# Designing a minibinder against GreA

A phenylalanine on a surface loop marks this site on GreA, a bacterial transcription elongation factor. It belongs to a hydrophobic patch with charged residues around its edges, and the binder facing it is a helical minibinder of 66 residues.

Target sequence: MSQSVPMTEEGYRSLQDELKHLIRVERPKVVQDIAEARSHGDLSENAEYDAAKNRQGFIEGRIKELNDKIARAEVIKPGDVVTDKIVFGASVTLFDVDTDSEVTYKIVGEDEADLKHGKISVTSPVGRALIGHRLDDEVRIKVPSGLKIYEVVNIAYM

Starting binder: GREEKIEEYSEKLEEYYEEYLKKGKSPDVIYVLILNSFFLYEDPDEEFEENFEEYYEEFMEAYENR

The two are predicted to dock like this:
């Protein structure tokens, strides 16, 4: 059962590229690594074989995950009209009042979210709270750890 | 007044929501489509924009209970 989810064009392309790489490069390589490990003797105590099989499992699991995400993705292009408001696809630079520092988030779909690279889901607490705000707005967000206070210092669209 | 403005926004939200439902869009996709369309074309006032999540949740609750 799949339910379609919004995704940026960049995110969709990125997932497709990763899927192609896994299928065309990583999967054949691990199959070869397994075959080479088998040539070294008893498989029940073969650390090289065990490592290759673990890698294979990861690769196949990731391929399945990417296929699912790509199949349920609905690509939503940013609007062509100027907006001074934060909507889906915006890259937003925020000043964190508590830490006295800046952070930049791109508001994206759930399946392309990656906090390590500054991509937050439009459905996340921070993502939802940013929607509709403009440059210089103060945004107050309830999160499990308390109250986060940000100031919007830049909004950009690709 | 204020209540009339909110009611107008809610009626417009319903129009968008039903249109996208007819096209077979999922709730998460509809949210993003409405978000983009509403802020682009309806140009709501600042209070509505800043509290859109709360108004949308209220709209969805009312709509599902019809």
């Amino acid at each position: 059962m799949s339910q379609s989810v919004p995704m940026t064009e960049e995110g969709y392309r990125s997932l497709q590229d990763e899927l192609k790489h896994l299928i065309r490069v990583e999967r054949p390589k691990v199959v070869q690594d397994i075959a080479e490990a088998r040539s070294h003797g008893d498989l029940s105590e073969n650390a090289e074989y065990d490592a290759a099989k673990n890698r294979q499992g990861f690769i196949e699991g990731r391929i399945k995950e990417l296929n699912d995400k790509i199949a349920r993705a609905e690509v939503i292009k940013p609007g062509d009209v100027v907006t001074d408001k934060i909507v889906f696809g915006a890259s937003v630079t925020l000043f964190d009042v508590d830490t006295d520092s800046e952070v930049t988030y791109k508001i994206v779909g759930e399946d392309e979210a990656d906090l390590k690279h500054g991509k937050i889901s439009v459905t996340s607490p921070v993502g939802r709270a940013l929607i509709g705000h403009r440059l210089d707005d103060e945004v107050r967000i309830k999160v499990p750890s308390g109250l986060k206070i940000y100031e919007v210092v830049n909004i950009a669209y690709m | 007044g204020r209540e009339e403005k909110i009611e107008e926004y809610s009626e417009k939200l319903e129009e968008y929501y039903e249109e996208y439902l007819k096209k077979g869009k999922s709730p998460d996709v509809i949210y993003v489509l409405i978000l983009n369309s509403f802020f682009l074309y309806e140009d709501p006032d600042e209070e509505f924009e800043e509290n859109f999540e709360e108004y949308y949740e209220e709209f969805m609750e009312a709509y599902e209970n019809r």

Every structure and effect described here is computed, with each outcome reflecting how a modelled interface is rated rather than any measurement.

At the start, the binder's second helix lies against that phenylalanine, target F88, along with target P6, I76, V87 and I131. The preceding loop reaches target S4 and E74, and the third helix meets the region from target R128 to R134. Each step alters the baseline, meaning the best design so far, and is compared with it.

## Step 1: L33F

Can the L33F variant be expected to out-bind the baseline?

Prediction: No, it falls short. Binder L33, in helix 2, rests against target I76. With phenylalanine there, the binder cannot be placed reliably, so its new contacts are unknown. A rigid ring may fit this spot less well than leucine does.

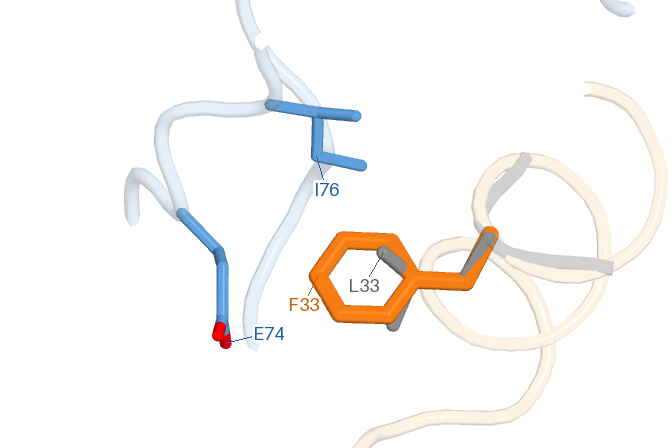
L33F beside target E74 and I76, with the old side chain in gray, the new one in orange and target residues in blue. In every panel, a dashed line is a polar contact in that particular model; the discussion ignores those that don't recur across predictions.

## Step 2: V32I+N36S

Evaluate V32I+N36S: is it modelled as a better binder, a worse binder, or equivalent?

Prediction: Worse binder. In helix 2, binder V32 nestles among target P6, I76 and F88, while binder N36 touches target V87. The variant's position on GreA is uncertain. Isoleucine may crowd the patch, or serine may be too short to reach it, but the two effects cannot be separated.

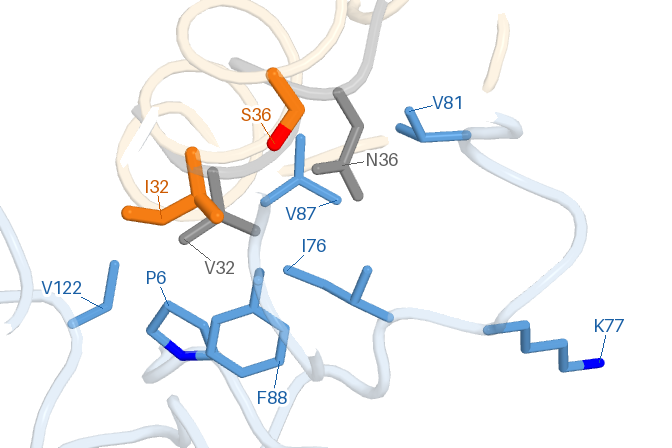
V32I+N36S with target residues including P6, I76, V87 and F88.

## Step 3: K25N

Is the K25N variant worth pursuing for predicted binding?

Prediction: No, it binds worse. Binder K25, in the loop before helix 2, lies against target E74 and forms a salt bridge with it. No dependable arrangement emerges for the variant. Asparagine is shorter and uncharged, so losing the salt bridge is a likely cause.

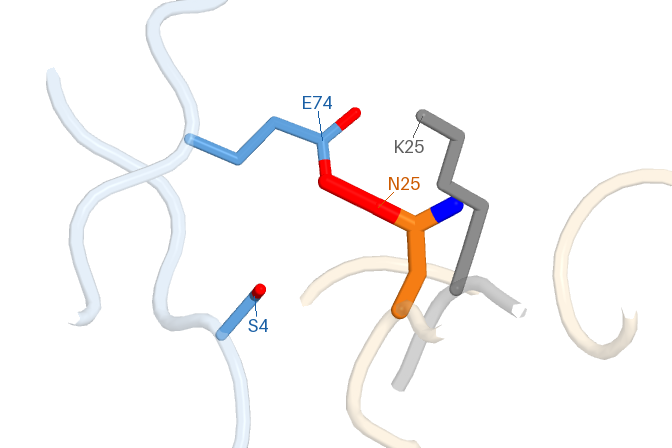
K25N near target S4 and E74.

## Step 4: K23E+V29T

Is K23E+V29T a predicted gain-of-affinity pair?

Prediction: No, it reduces affinity. Binder K23, in helix 1, has no lasting contact with GreA, whereas V29 in helix 2 fits against target S4, V5, P6 and E74. The variant's contacts are unresolved. Threonine puts a hydroxyl in place of a methyl group, which may disturb that fit, although this step does not isolate it.

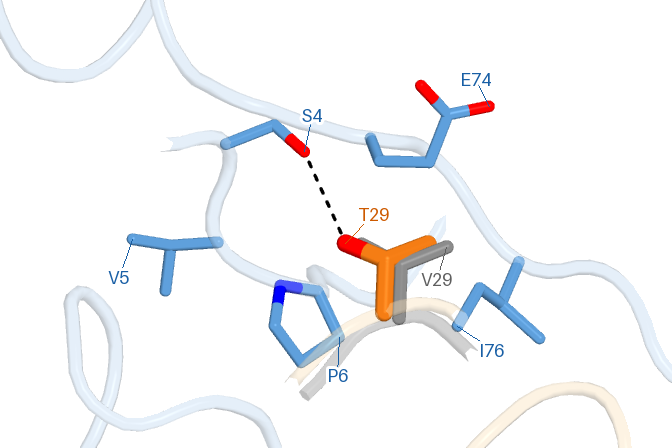
V29T among target S4, V5, P6, E74 and I76.

## Step 5: K25N+V29I

Can the K25N+V29I variant out-bind the baseline in the model?

Prediction: No, it falls short. Binder K25 and V29 both touch target E74 in the baseline, and the variant has no trustworthy placement. K25N removes a charge and is already unfavorable alone, so the effect of the bulkier isoleucine cannot be read from this pair.

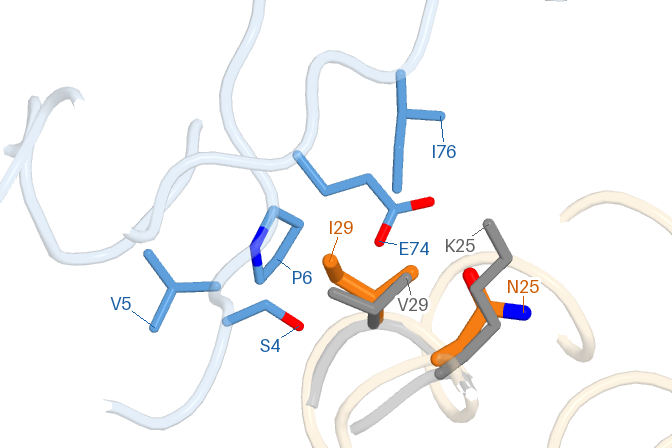
K25N+V29I laid onto the earlier design's pose, with target S4, V5, P6, E74 and I76.

## Step 6: L35F+E49D

Evaluate L35F+E49D: is the computed binding better, worse, or equivalent?

Prediction: Worse binder. Binder L35, in helix 2, touches target V87 and I131. Binder E49, in helix 3, lies against target K85 and G132 and forms salt bridges with K85 and R134. One substitution adds bulk and the other shortens an acidic side chain, but the modelled complex is too uncertain to show which matters.

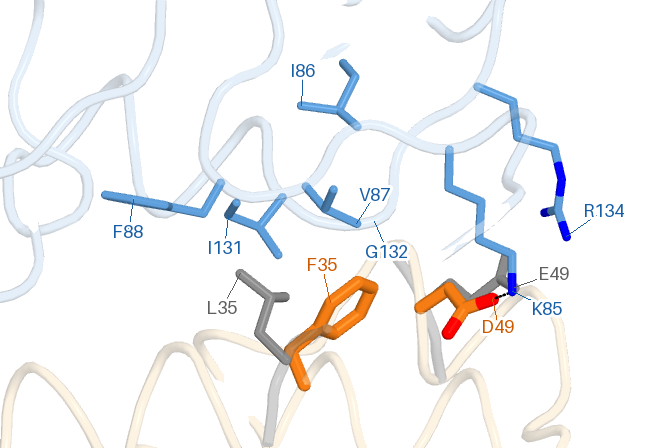
L35F+E49D with target residues including K85, V87, I131, G132 and R134.

## Step 7: E49V+F52K

Is the E49V+F52K variant worth pursuing for modelled binding?

Prediction: Yes, it binds far better and becomes the baseline. Both positions are in helix 3. Binder V49 gives up the glutamate's salt bridges and settles against target G132 and H133. Where binder F52 has no stable contact, K52 lies along target I131 and hydrogen-bonds to the backbone of R128, A129 and I131. Elsewhere, binder L40 gains contact with target T83, and binder D43 gains a salt bridge with target R134.

Lysine's amino group plausibly suits the backbone carbonyls exposed where a target helix ends, and D43 may compensate for the missing glutamate. The substitutions arrive together, so the credit belongs to the pair.

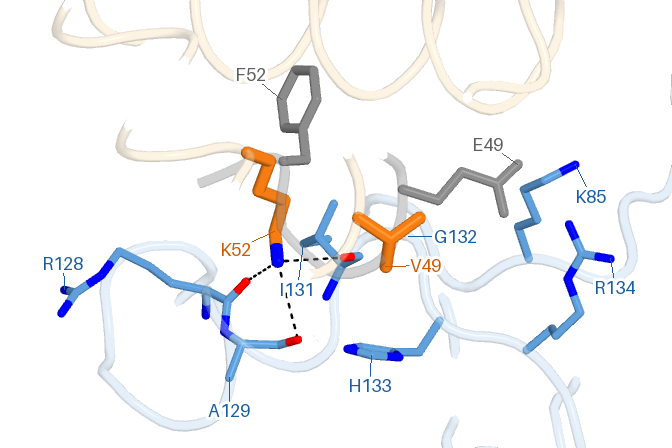
E49V+F52K with target K85, R128, A129 and I131 through R134.

## Step 8: F39I

Is F39I expected to be a gain-of-affinity substitution?

Prediction: No, affinity is about unchanged, and the baseline keeps F39. This helix 2 residue touches target K85, I131 and G132. Isoleucine retains K85 and G132, trades I131 for V87, and makes a backbone hydrogen bond to K85. The gains and losses appear to balance.

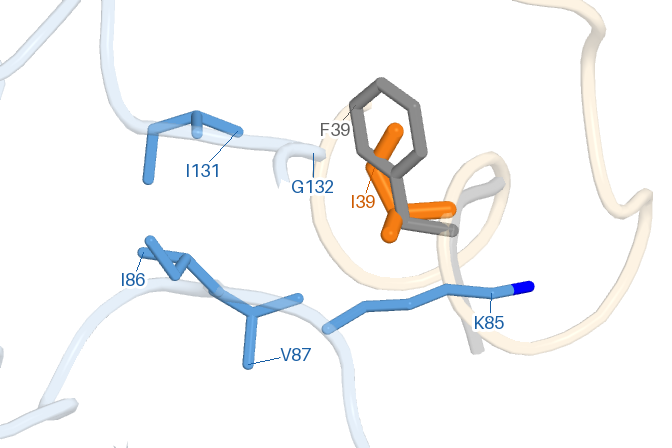
F39I beside target K85, I86, V87, I131 and G132.

## Step 9: V29I

Can the V29I variant be expected to out-bind the baseline?

Prediction: No, it falls short. In helix 2, isoleucine keeps valine's contacts with target S4, V5, P6 and E74 and adds I76, but binder S26 loses a hydrogen bond to target S4. The extra bulk may nudge the neighboring loop, costing more than the added contact returns.

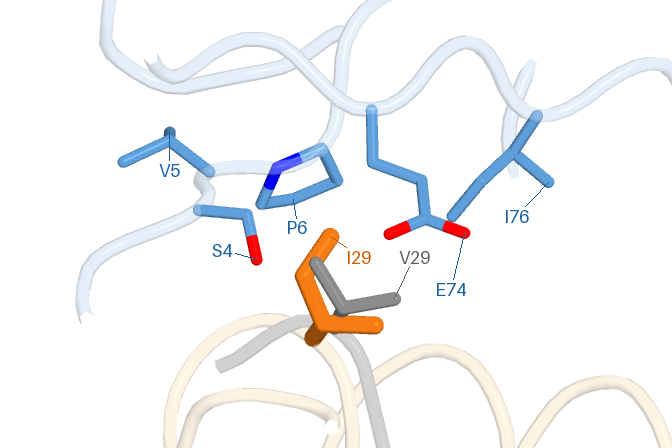
V29I among target S4, V5, P6, E74 and I76.

## Step 10: Y31G+L40H

Evaluate Y31G+L40H: is it modelled as a better binder, a worse binder, or equivalent?

Prediction: Far worse binder. In helix 2, binder Y31 only grazes target R128, and glycine makes no lasting contact. Binder H40 keeps leucine's contact with target T83 and adds V81, while binder L35 loses target I131. Glycine may destabilize the helix and histidine brings polarity to a hydrophobic position, but neither is tested alone.

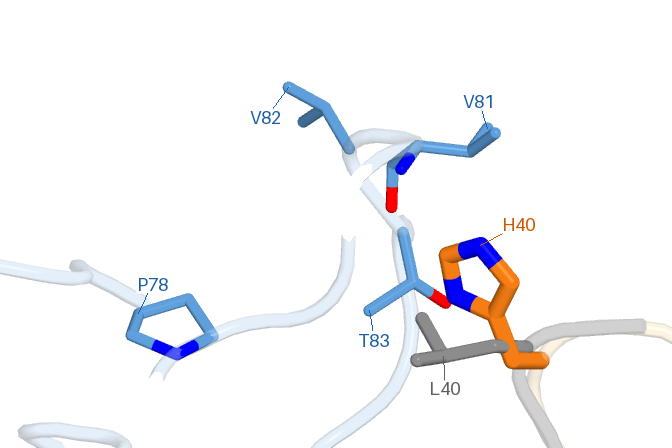
L40H near target P78, V81, V82 and T83.

## Step 11: L33A+K52R

Is the L33A+K52R variant worth pursuing for predicted binding?

Prediction: No, it binds far worse. In the baseline, binder L33 in helix 2 covers target I76, and binder K52 in helix 3 bonds to the backbone of target R128, A129 and I131. The variant finds no reliable position. Alanine may leave a gap, and arginine's broad, flat tip may not fit where lysine's does. Either or both could be responsible.

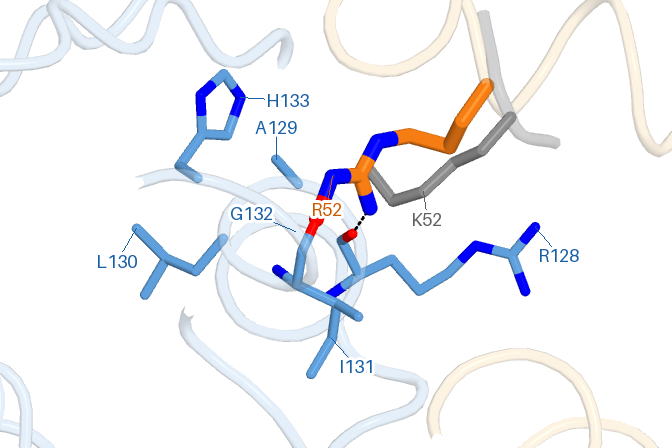
K52R beside target residues R128 through H133.

## Step 12: K23E

Is K23E a predicted gain-of-affinity substitution?

Prediction: No, affinity is essentially unchanged, and K23 stays. Neither lysine nor glutamate at this helix 1 position engages GreA consistently. That points toward V29T as the problem in step 4, although the baseline there is different.

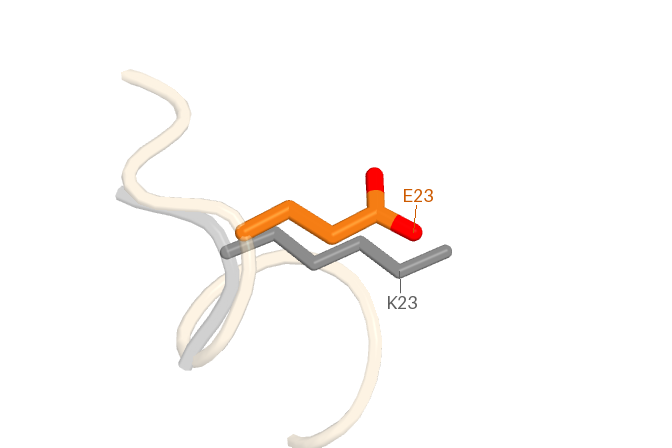
K23E, with no target residue close enough to be drawn.

## Step 13: L35F

Can the L35F variant out-bind the baseline in the model?

Prediction: Yes, it can, and L35F is carried forward. In helix 2, binder L35 sits against target I131, which phenylalanine only brushes. Binder E53 also loses a salt bridge with target R128, so the contacts do not explain the gain. The contrast with step 6 suggests that the loss there depends on E49D or on the earlier baseline.

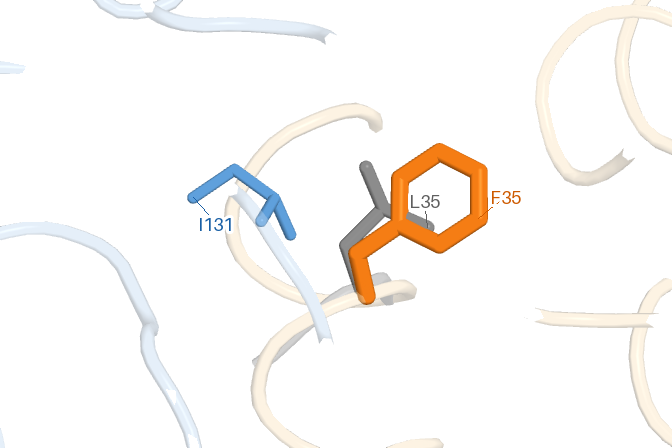
L35F beside target I131.

## Step 14: I6L+D28P

Evaluate I6L+D28P: is the computed binding better, worse, or equivalent?

Prediction: Far worse binder. Binder position 6, in helix 1, has no stable target contact with either side chain. Early in helix 2, binder D28 skims target S4, V5 and P6, whereas P28 rests on target Q3 and V5. The binder shifts, losing hydrogen bonds from its S26 to target S4 and from its N36 to the backbone of target F88. That movement may explain the drop, but it cannot be assigned to either substitution alone.

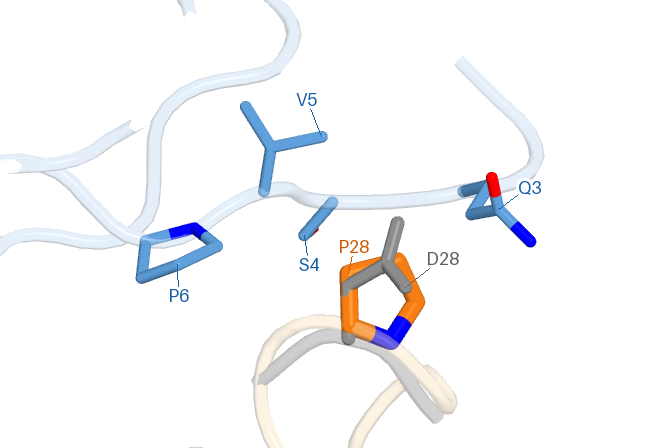
D28P near target Q3, S4, V5 and P6.

## Step 15: D28P+Y41K

Is the D28P+Y41K variant worth pursuing for modelled binding?

Prediction: Yes, it binds better, and both substitutions join the baseline. Binder P28 exchanges aspartate's glancing contacts for packing against target Q3. Position 41, at the other end of helix 2, has no persistent target contact before or after. Binder S26 again loses a hydrogen bond to target S4, but the N36 bond to target F88 survives.

Proline often suits the first turn of a helix, and lysine may act indirectly, so the source of the gain is unresolved. The contrast with step 14 suggests that the accompanying substitution matters.

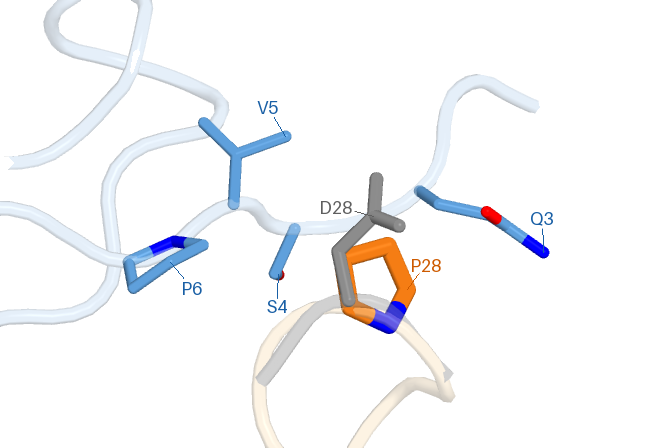
D28P with target Q3, S4, V5 and P6.

## Step 16: F39I+E53Y

Is F39I+E53Y expected to be a gain-of-affinity pair?

Prediction: No, it greatly reduces affinity. Binder F39, in helix 2, touches target I131 and G132 and makes a backbone hydrogen bond to K85. Binder E53, in helix 3, lies against target R128. The variant's placement is too doubtful to interpret. Since F39I alone ties in step 8, suspicion falls on putting a bulky, neutral tyrosine beside the arginine, though F39I may behave differently in this baseline.

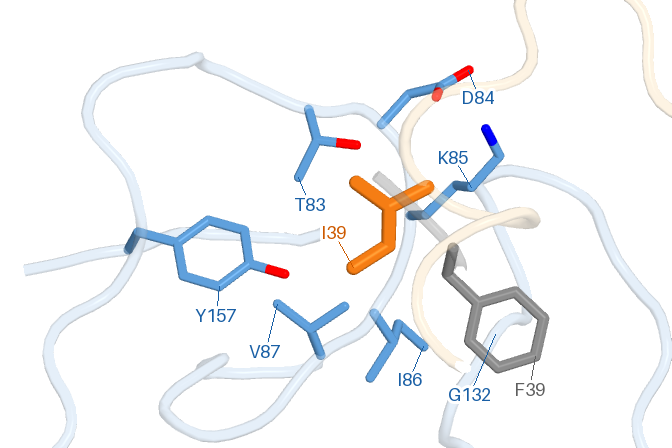
F39I laid onto the earlier design's pose, with target residues including K85, V87 and G132.

## The resulting design

The best design is the baseline from step 15, carrying D28P+L35F+Y41K+E49V+F52K. It is predicted to bind far better than the starting binder, and its interface is modelled with confidence.

Final binder: GREEKIEEYSEKLEEYYEEYLKKGKSPPVIYVLIFNSFFLKEDPDEEFVENKEEYYEEFMEAYENR

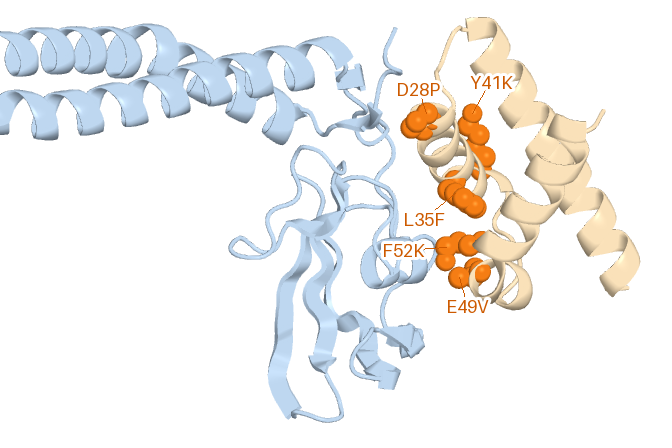
The whole final complex, with the target in pale blue, the binder in pale orange and side chains that differ from the start as orange spheres.

## What GreA wants from a binder

The predictions favor modest aliphatic side chains along helix 2: binder V29 against target S4 through P6, V32 against target P6, I76 and F88, and L33 against target I76. Binder N36 adds a hydrogen bond to the backbone of target F88. Position 39 accepts phenylalanine or, in the one isolated comparison, isoleucine. Phenylalanine is favored at 35 once V49 and K52 are present, and P28 is favored when paired with K41.

On helix 3, the largest predicted gain comes from combining a small hydrophobic residue at 49, against target G132 and H133, with a lysine at 52 that reaches the backbone of target R128, A129 and I131. Around the edges, the favored design keeps complementary charges: binder K25 with target E74, binder D43 with target K85 and R134, and binder E53 beside target R128.

The predictions argue against extra bulk at 29 or 33 and against replacing K25 with a short, neutral residue. They also strongly disfavor Y31G+L40H, L33A+K52R, I6L+D28P and F39I+E53Y, with each warning applying to the pair as a whole.